# Designing a helical minibinder against a Bacillus DUF309 protein

A surface that mixes exposed hydrocarbon with charged groups poses two chemical problems at once. A binder must fit the nonpolar side chains closely enough to exclude water, while leaving the neighboring charges solvated or paired. The site studied here, on a DUF309 domain-containing protein from Bacillus, presented such a mixture of leucines and isoleucines with lysines and acidic residues.

The target sequence, which may represent one domain of the protein, was: MYPYSYILFLSYFHGNRDYFECHEVLEEYWKSPEGNSERIWVGLIQTAVGFYHYRRGNLTGAKKMFKKSKNTLTSEQSALEKLGLDAKLYFKLLNEQIKKIENNQPYKSVNLPILDKKLLIECIEVCKEHSWTFGSAEAFPSADIIHKHKMRDRTEVEESRKEAIRKKRKSSF

The starting binder, 76 residues long, was: MKSFIDELDDKIRELRRKFLLIFVNLELKVKDIAKNSGSNPKFVKYLQEFLEKLQELTERFFEALLEFVKELKKKQ

Modelled complex:
């Protein structure tokens, strides 16, 4: 089925809009033997980092990252679809963000084009566990999340992620 | 320049995604109702089966539309 780190990535992206945690959870997976340093993870990470910068007002950095994501994912269309995403709509989303930045439009949250019912249910259930509303445009996180960076305490996030992964391992037997 | 047919394809895909989310949210709401002690189990099962069938029909409809658009693109 889907890697649990990918489910967490989508849940952070659509739930509390914590783009920094999106980057961290998937980068850790990308480095792992299971993630196998595959380009698909890099492209998804670059998308999240683009939104991180966009929301913070770094339009130059955001545009650069969305372009990088598009370049990385050009060879990964089949991988996007295997991950339960509509690849055509994904590239449309990236192009729209680049165009918005070029027209000096402000950040607005978006939803990635999930095609797979089971994936969507899993992400919504993770969001419910945290009292997040999946896909809400009204989810404007606290300043702590918007400006989050590597030096903040992530202990609770790491413990919650490890517990969720442990549960997933048990249920797959 | 993006053609009318490409725009149509995009709109169909976007609408399909919106319907999927609607059905998932409805399915989860019915699950929550099923957990309530006052719920009628036969009615809950009927709702679940109805929503599943309706979602399957909706997906088949969108697949047919996207196939039709694919045929239109070949004629360009």
């Amino acid at each position: 089925m889907y890697p649990y780190s990918y489910i967490l990535f989508l849940s952070y992206f659509h739930g509390n809009r914590d783009y920094f945690e999106c980057h961290e959870v998937l980068e850790e997976y990308w480095k792992s033997p299971e993630g196998n340093s595959e380009r698909i993870w890099v492209g998804l990470i670059q998308t999240a980092v683009g939104f991180y910068h966009y929301r913070r007002g770094n339009l130059t950095g955001a545009k650069k990252m969305f372009k990088k994501s598009k370049n990385t994912l050009t060879s990964e269309q089949s991988a996007l679809e295997k991950l339960g995403l509509d690849a055509k709509l994904y590239f449309k989303l990236l192009n729209e963000q680049i165009k918005k930045i070029e027209n000096n439009q402000p950040y607005k949250s978006v939803n990635l084009p999930i095609l797979d019912k089971k994936l969507l249910i899993e992400c919504i259930e993770v969001c419910k566990e945290h009292s997040w509303t999946f896909g809400s445009a009204e989810a404007f996180p606290s300043a702590d999340i918007i400006h989050k960076h590597k030096m903040r305490d992530r202990t609770e996030v790491e413990e919650s992620r490890k517990e969720a992964i442990r549960k997933k391992r048990k249920s797959s037997f | 320049m993006k053609s009318f047919i490409d725009e149509l394809d995009d709109k169909i895909r976007e609408l399909r995604r919106k319907f999927l989310l609607i059905f998932v949210n409805l399915e989860l709401k019915v699950k929550d109702i099923a957990k309530n002690s006052g719920s009628n189990p036969k009615f809950v099962k009927y709702l679940q089966e109805f929503l599943e069938k309706l979602q399957e029909l909706t997906e088949r409809f969108f697949e047919a539309l996207l196939e039709f658009v694919k045929e239109l693109k070949k004629k360009q």

The binder had two helices joined by a loop, with the first helix lying across the site. Toward its start, Asp9, Asp10, Arg13 and Glu14 met the target's Asp86, Lys88, Leu89 and Lys92. Further along, Leu20, Leu21, Val24 and Leu28 covered the target's Leu115, Leu120, Ile121 and Ile124.

All structures and effects were computed by a predictive model, and none was confirmed by experiment. Each candidate carried one mutation in the binder and was compared with the incumbent, the leading design at that point.

## 1. Asn40Asp

Asn40Asp had a neutral predicted effect. Neither the amide nor the carboxylate at this loop position held a lasting contact with the target, so the new charge had no evident partner. The starting design remained the incumbent.

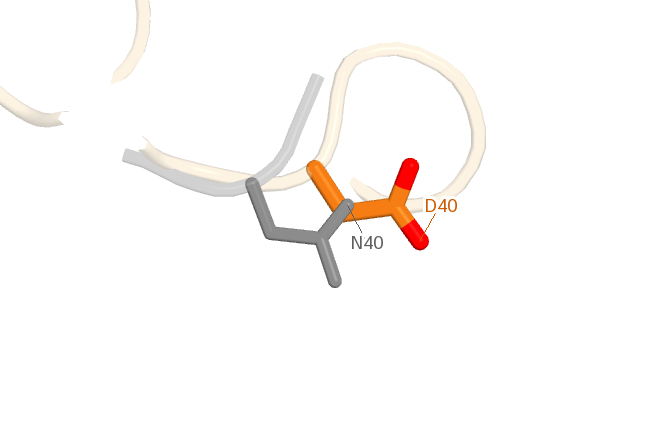
Asn40Asp, with no target residue near enough to draw; close-ups show the old side chain in gray, the new one in orange and target residues in blue. Here and below, any dashes link polar atoms that lie close in one sampled model; the description keeps to bonds found in a majority of the models.

## 2. Leu20Trp

With Leu20Trp, the candidate was far less likely to bind, by the model. Leu20, in the middle of the first helix, had nestled among the target's Leu115, Lys117 and Leu120. With tryptophan, the complex could not be modelled reliably. The broad, rigid indole was probably too large for that space, and the mutation was discarded.

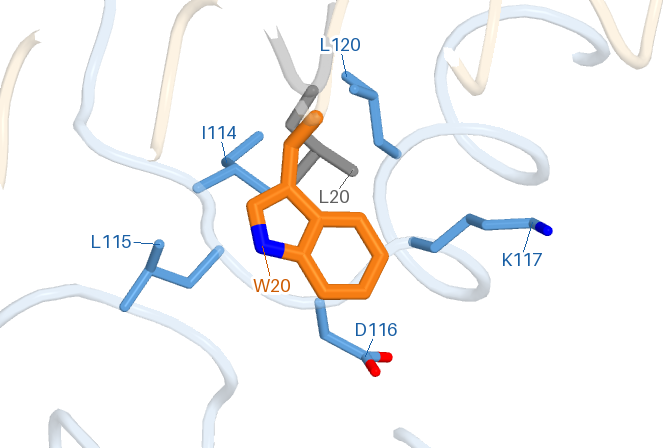
Leu20Trp beside target residues Leu115, Lys117 and Leu120.

## 3. Ile22Ser

The model found Ile22Ser about as likely to bind as the incumbent, which stayed in place. Although position 22 lay on the first helix, neither isoleucine nor serine engaged the target consistently. Neighboring positions on a helix point in different directions, so closeness in sequence to an interface residue need not mean contact.

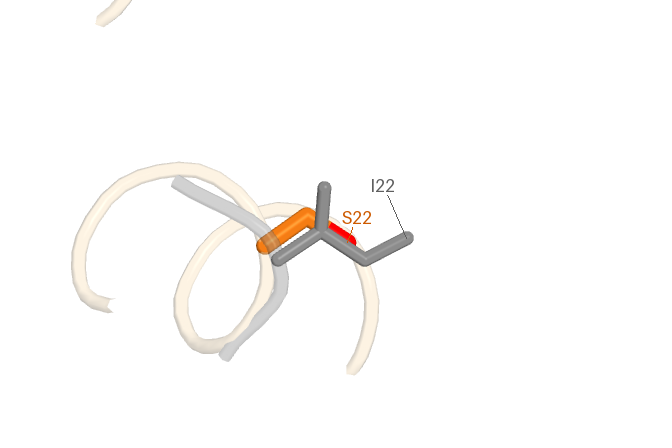
Ile22Ser, with no target residue within drawing range.

## 4. Leu28Trp

The predicted effect of Leu28Trp was strongly negative, and it was rejected. Leu28, later in the first helix, had rested against the target's Ile124. Tryptophan kept that contact and reached Glu125 and Lys128 too. Elsewhere, the binder's Asp6 and Asp10 gained salt bridges to the target's Lys88 and Lys92, and its Arg16 met Leu115. More contacts thus did not make a better design. The ring may have fitted poorly among the charged residues, but the contacts alone did not explain the loss.

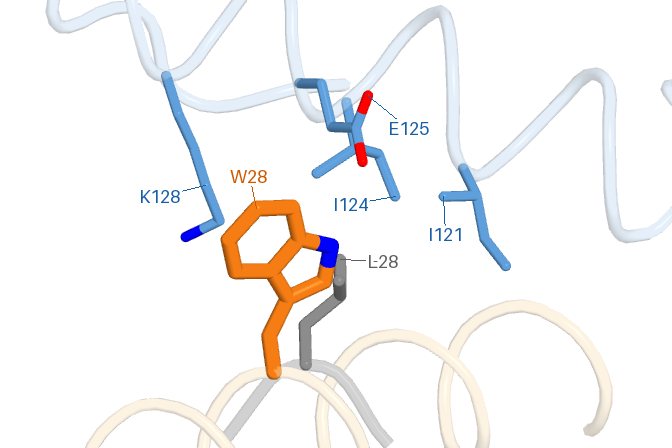
Leu28Trp with Ile121, Ile124, Glu125 and Lys128 of the target.

## 5. Arg13His

Arg13His made binding much less likely in the model. Arg13, on the first helix, had formed a salt bridge with the target's Asp86 and lain along Lys88 and Leu89, despite sharing the lysine's charge. The histidine candidate yielded no trustworthy arrangement. Shorter and mostly uncharged at neutral pH, histidine probably could replace neither arginine's reach nor its ion pair. Arginine was retained.

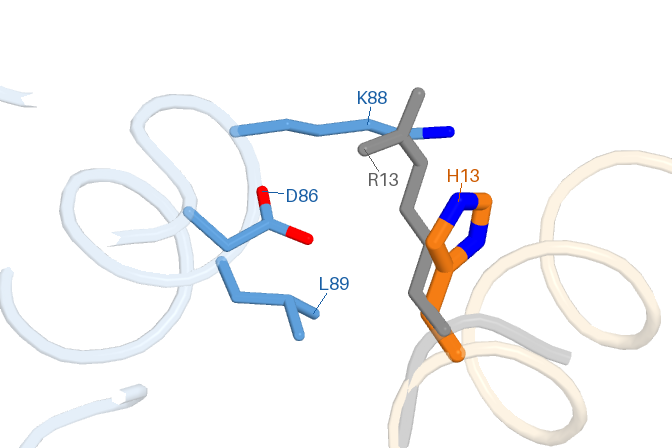
Arg13His near the target's Asp86, Lys88 and Leu89.

## 6. Phe68Ile

Phe68Ile left the prediction essentially unchanged and was not adopted. This position on the second helix had no persistent target contact with either side chain, and exchanging one hydrophobic residue for another there appeared to matter little to the interface.

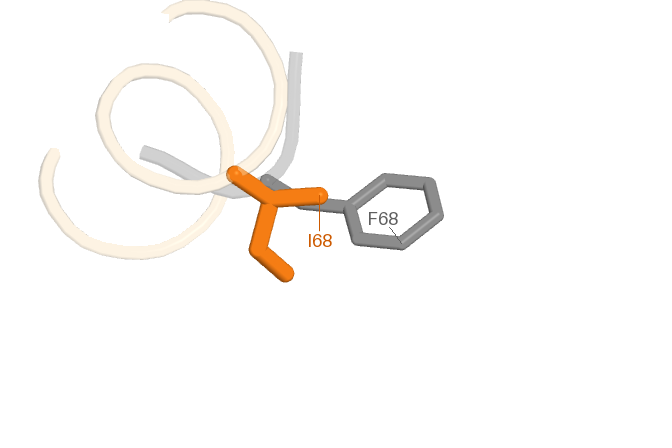
Phe68Ile, with no target residue close enough to appear.

## 7. Leu20Gly

Leu20Gly had a negative predicted effect. Where leucine had contacted the target's Leu115, Lys117 and Leu120, glycine only grazed Leu120, and the binder's Leu21 lost its own hold on that residue. The binder's Arg16 gained a salt bridge to Asp86 and a contact with Leu115, evidently without compensating. Removing the side chain probably left the hydrophobic patch poorly covered, and glycine also tends to destabilize helices. The incumbent stood.

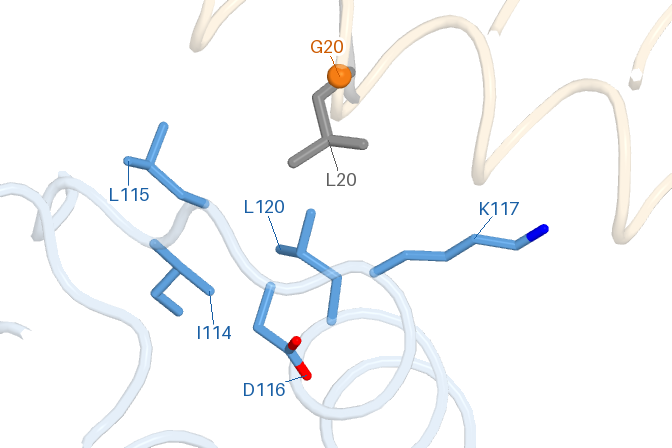
Leu20Gly amid target residues Leu115, Lys117 and Leu120.

## 8. Leu20Phe

By the model, Leu20Phe was much less likely to bind. Leucine's fit against the target's Leu115, Lys117 and Leu120 gave way to a complex too uncertain to interpret. Phenylalanine is amply hydrophobic, so the likelier fault was the size and flat shape of its ring. Leucine was kept.

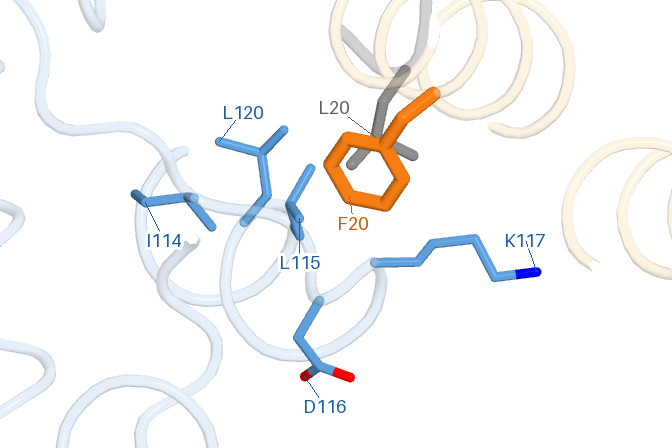
Leu20Phe and the target segment from Ile114 to Lys117, with Leu120.

## 9. Glu27Ser

For Glu27Ser the predicted effect was negligible, and the incumbent was unchanged. Glu27, on the first helix, had formed a salt bridge with the target's Lys117, whereas serine made no regular contact. This pair apparently contributed little, as is common when water competes for both charges.

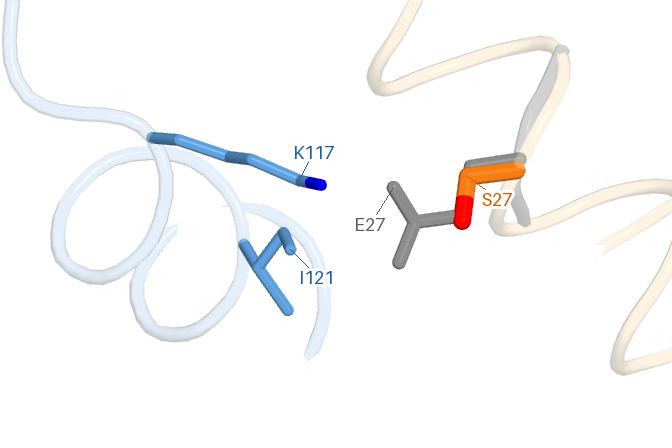
Glu27Ser with the target's Lys117 and Ile121.

## 10. Gly38Ala

Gly38Ala was neither more nor less likely to bind, by the model, and was set aside. Alanine added a methyl group to the connecting loop, but like glycine it made no sustained contact with the target.

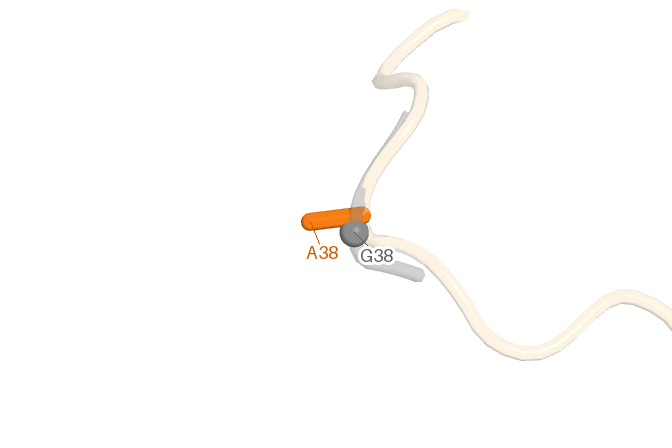
Gly38Ala, with no target residue near enough to be shown.

## 11. Val24Leu

A large negative effect was predicted for Val24Leu. Val24, on the first helix, had sat against the target's Leu120 and Ile121. Leucine kept both and added Lys117, but the binder's Leu21 came away from Leu120, and its Leu28 from Ile124. New contacts from the binder's Arg16 to Asp86 and Leu115, and from Glu27 to Lys117, did not rescue the candidate. The longer side chain seemed to prop the helix away from its other hydrophobic partners, and valine stayed.

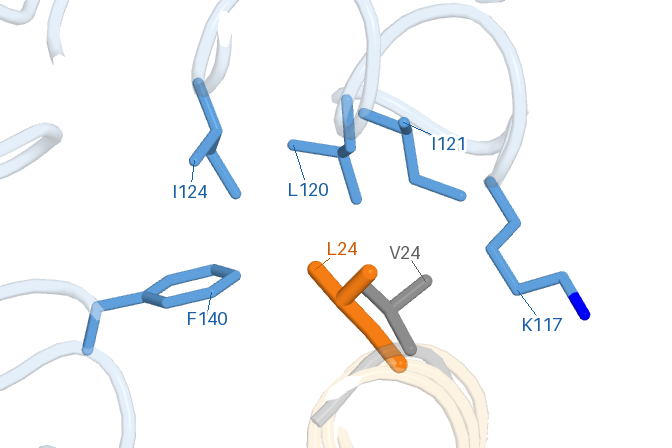
Val24Leu, with the old binder superposed on the new pose, near target residues Lys117, Leu120, Ile121 and Ile124.

## 12. Glu52Ile

Glu52Ile made the candidate more likely to bind, by the model. Glu52, on the second helix, had no stable target contact, while isoleucine just brushed the target's Lys117. The binder's Asp10 also gained a salt bridge to Lys92. Isoleucine may have suited the hydrocarbon stem of Lys117 or helped the binder's helices settle together, but such light contact did not fully explain the gain. This candidate became the incumbent.

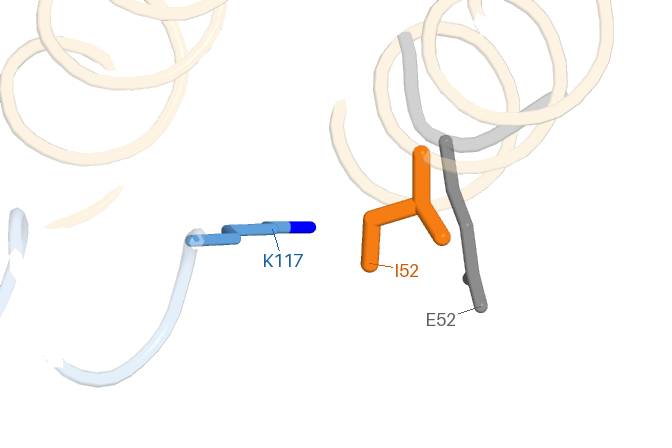
Glu52Ile beside the target's Lys117.

## 13. Arg13His

Introduced into the incumbent carrying Ile52, Arg13His again had a strongly negative predicted effect. This time the contacts could be read: histidine still touched the target's Leu89 but lost the Asp86 salt bridge and the contact with Lys88. The binder's Asp9 and Asp10 lost interactions with Lys88, and Glu14 left Leu89, although Gln55 gained a hydrogen bond to Lys117. Arginine therefore appeared to anchor the surrounding charged cluster, and it was kept.

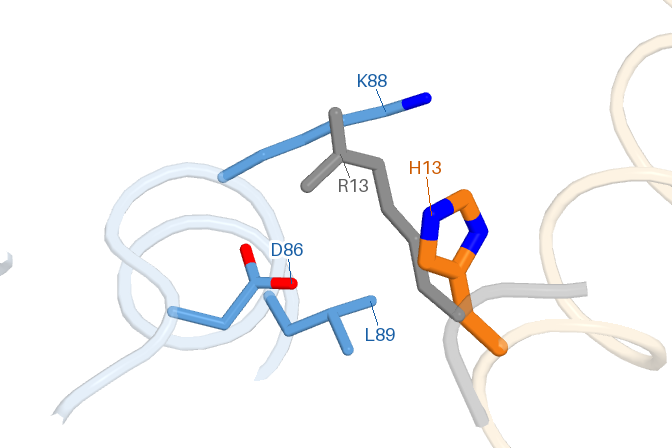
Arg13His in the Ile52 design, with target residues Asp86, Lys88 and Leu89.

## 14. Leu20Tyr

The model judged Leu20Tyr far less likely to bind, and it was dropped. No dependable binding geometry emerged once tyrosine replaced leucine against the target's Leu115, Lys117 and Leu120. Together with the tryptophan, phenylalanine and glycine results, this suggested a space that needed filling but could not admit an aromatic ring.

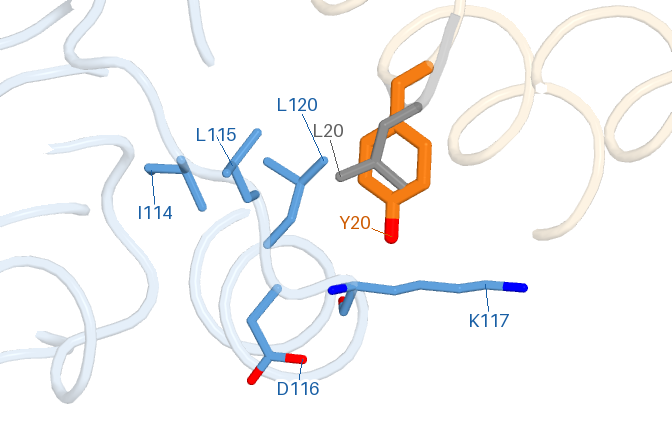
Leu20Tyr alongside Leu115, Lys117 and Leu120 of the target.

## 15. Leu21Val

Leu21Val made no appreciable predicted difference. In the incumbent, Leu21 lay against the target's Leu120 and Phe134, whereas the shorter valine only skimmed Leu120. These contacts seemed less important than those of the adjacent Leu20. With nothing gained, leucine remained.

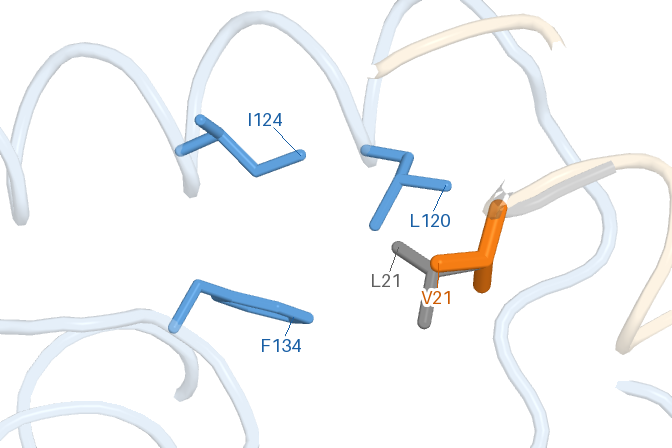
Leu21Val near target residues Leu120, Ile124 and Phe134.

## 16. Glu14Lys

Binding became less likely, by the model, with Glu14Lys. Glu14, on the first helix, had touched the target's Leu89 and formed a salt bridge with Lys92. Lysine kept only the Leu89 contact. The binder's Asp10 also lost its bridge to Lys88, while Arg16 gained contact with Leu115. A positive charge introduced near the target's lysines plausibly disturbed the cluster, and the mutation was not carried forward.

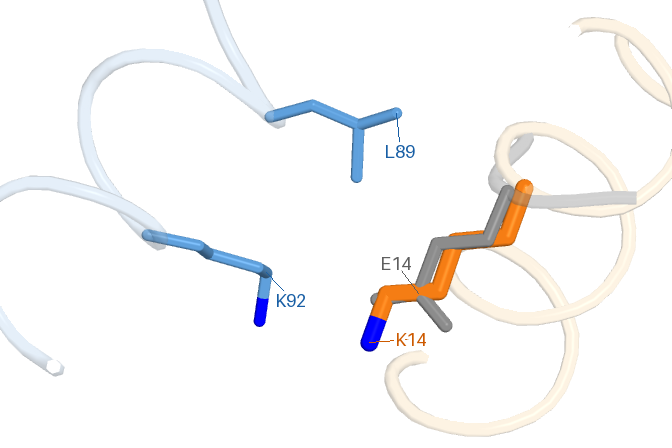
Glu14Lys with the target's Leu89 and Lys92.

## 17. Arg17Val

The predicted effect of Arg17Val was positive. Arg17, on the first helix, had leaned on the target's Pro113 without forming a salt bridge. Valine retained Pro113 and added Leu115. The binder's Arg16 also met Leu115, while Asp9 lost its packing against Lys88. A compact hydrocarbon probably suited this nonpolar stretch of target loop better than a long, charged side chain. The Arg16 contact had appeared in poorer candidates too, so it was unlikely to explain the gain alone. Val17 joined Ile52 in the new incumbent.

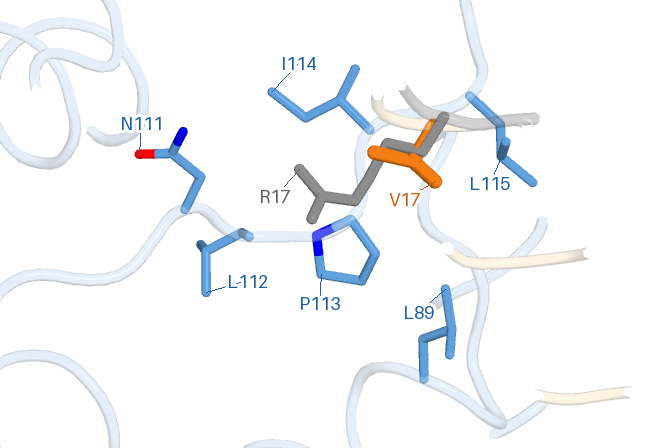
Arg17Val among target residues including Leu89, Pro113 and Leu115.

## 18. Glu14Phe

Glu14Phe was about as likely to bind as the incumbent, by the model, and was not taken up. Phenylalanine made only glancing contact with the target's Leu89. It gave up the Lys92 salt bridge but also removed a negative charge near the target's Glu96, and these changes may have offset each other. The earlier penalty for lysine thus seemed to arise more from adding positive charge than from losing the bridge.

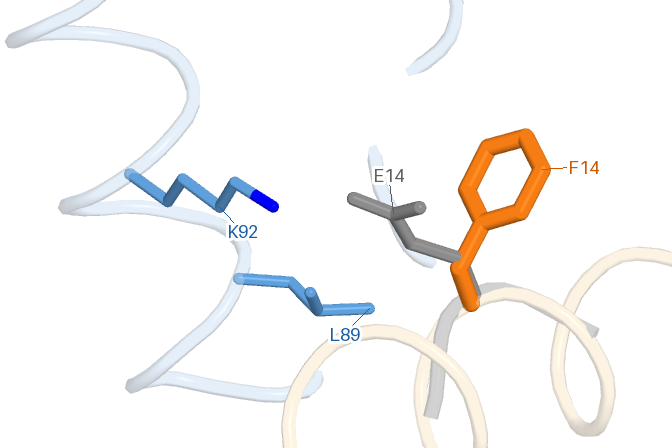
Glu14Phe beside target residues Leu89 and Lys92.

## The resulting design

The best design combined Arg17Val/Glu52Ile. It was more likely to bind than the starting design, by the model, and its interface was predicted with confidence.

Its sequence was: MKSFIDELDDKIRELRVKFLLIFVNLELKVKDIAKNSGSNPKFVKYLQEFLIKLQELTERFFEALLEFVKELKKKQ

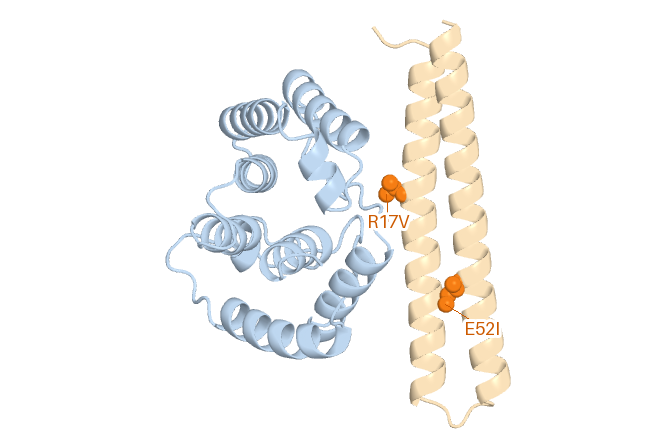
The whole final complex, with the target in pale blue, the binder in pale orange and the side chains that differ from the start as orange spheres.

## What the predictions favored

The predictions favored a helix presenting closely fitted aliphatic side chains to the target's Pro113, Leu115, Leu120, Ile121 and Ile124. On the binder, this meant valine at 17, leucine at 20, valine at 24 and leucine at 28. Extra bulk was the main thing to avoid: aromatic rings at 20, leucine at 24 and tryptophan at 28 all carried large predicted penalties. Emptying position 20 was also unfavorable, whereas position 21 tolerated valine.

Among the charged residues, the model favored arginine over histidine at binder position 13, where it paired with the target's Asp86, and the final design kept Asp9 and Asp10 facing the target's Lys88 and Lys92. Position 14 accepted glutamate or phenylalanine, and the salt bridge from position 27 appeared dispensable. Outside the main contact helix, isoleucine was preferred to glutamate at 52, though the reason remained uncertain. Overall, the predictions favored keeping the arginine anchor, avoiding positive charge at 14 and covering the hydrophobic patch without overfilling it.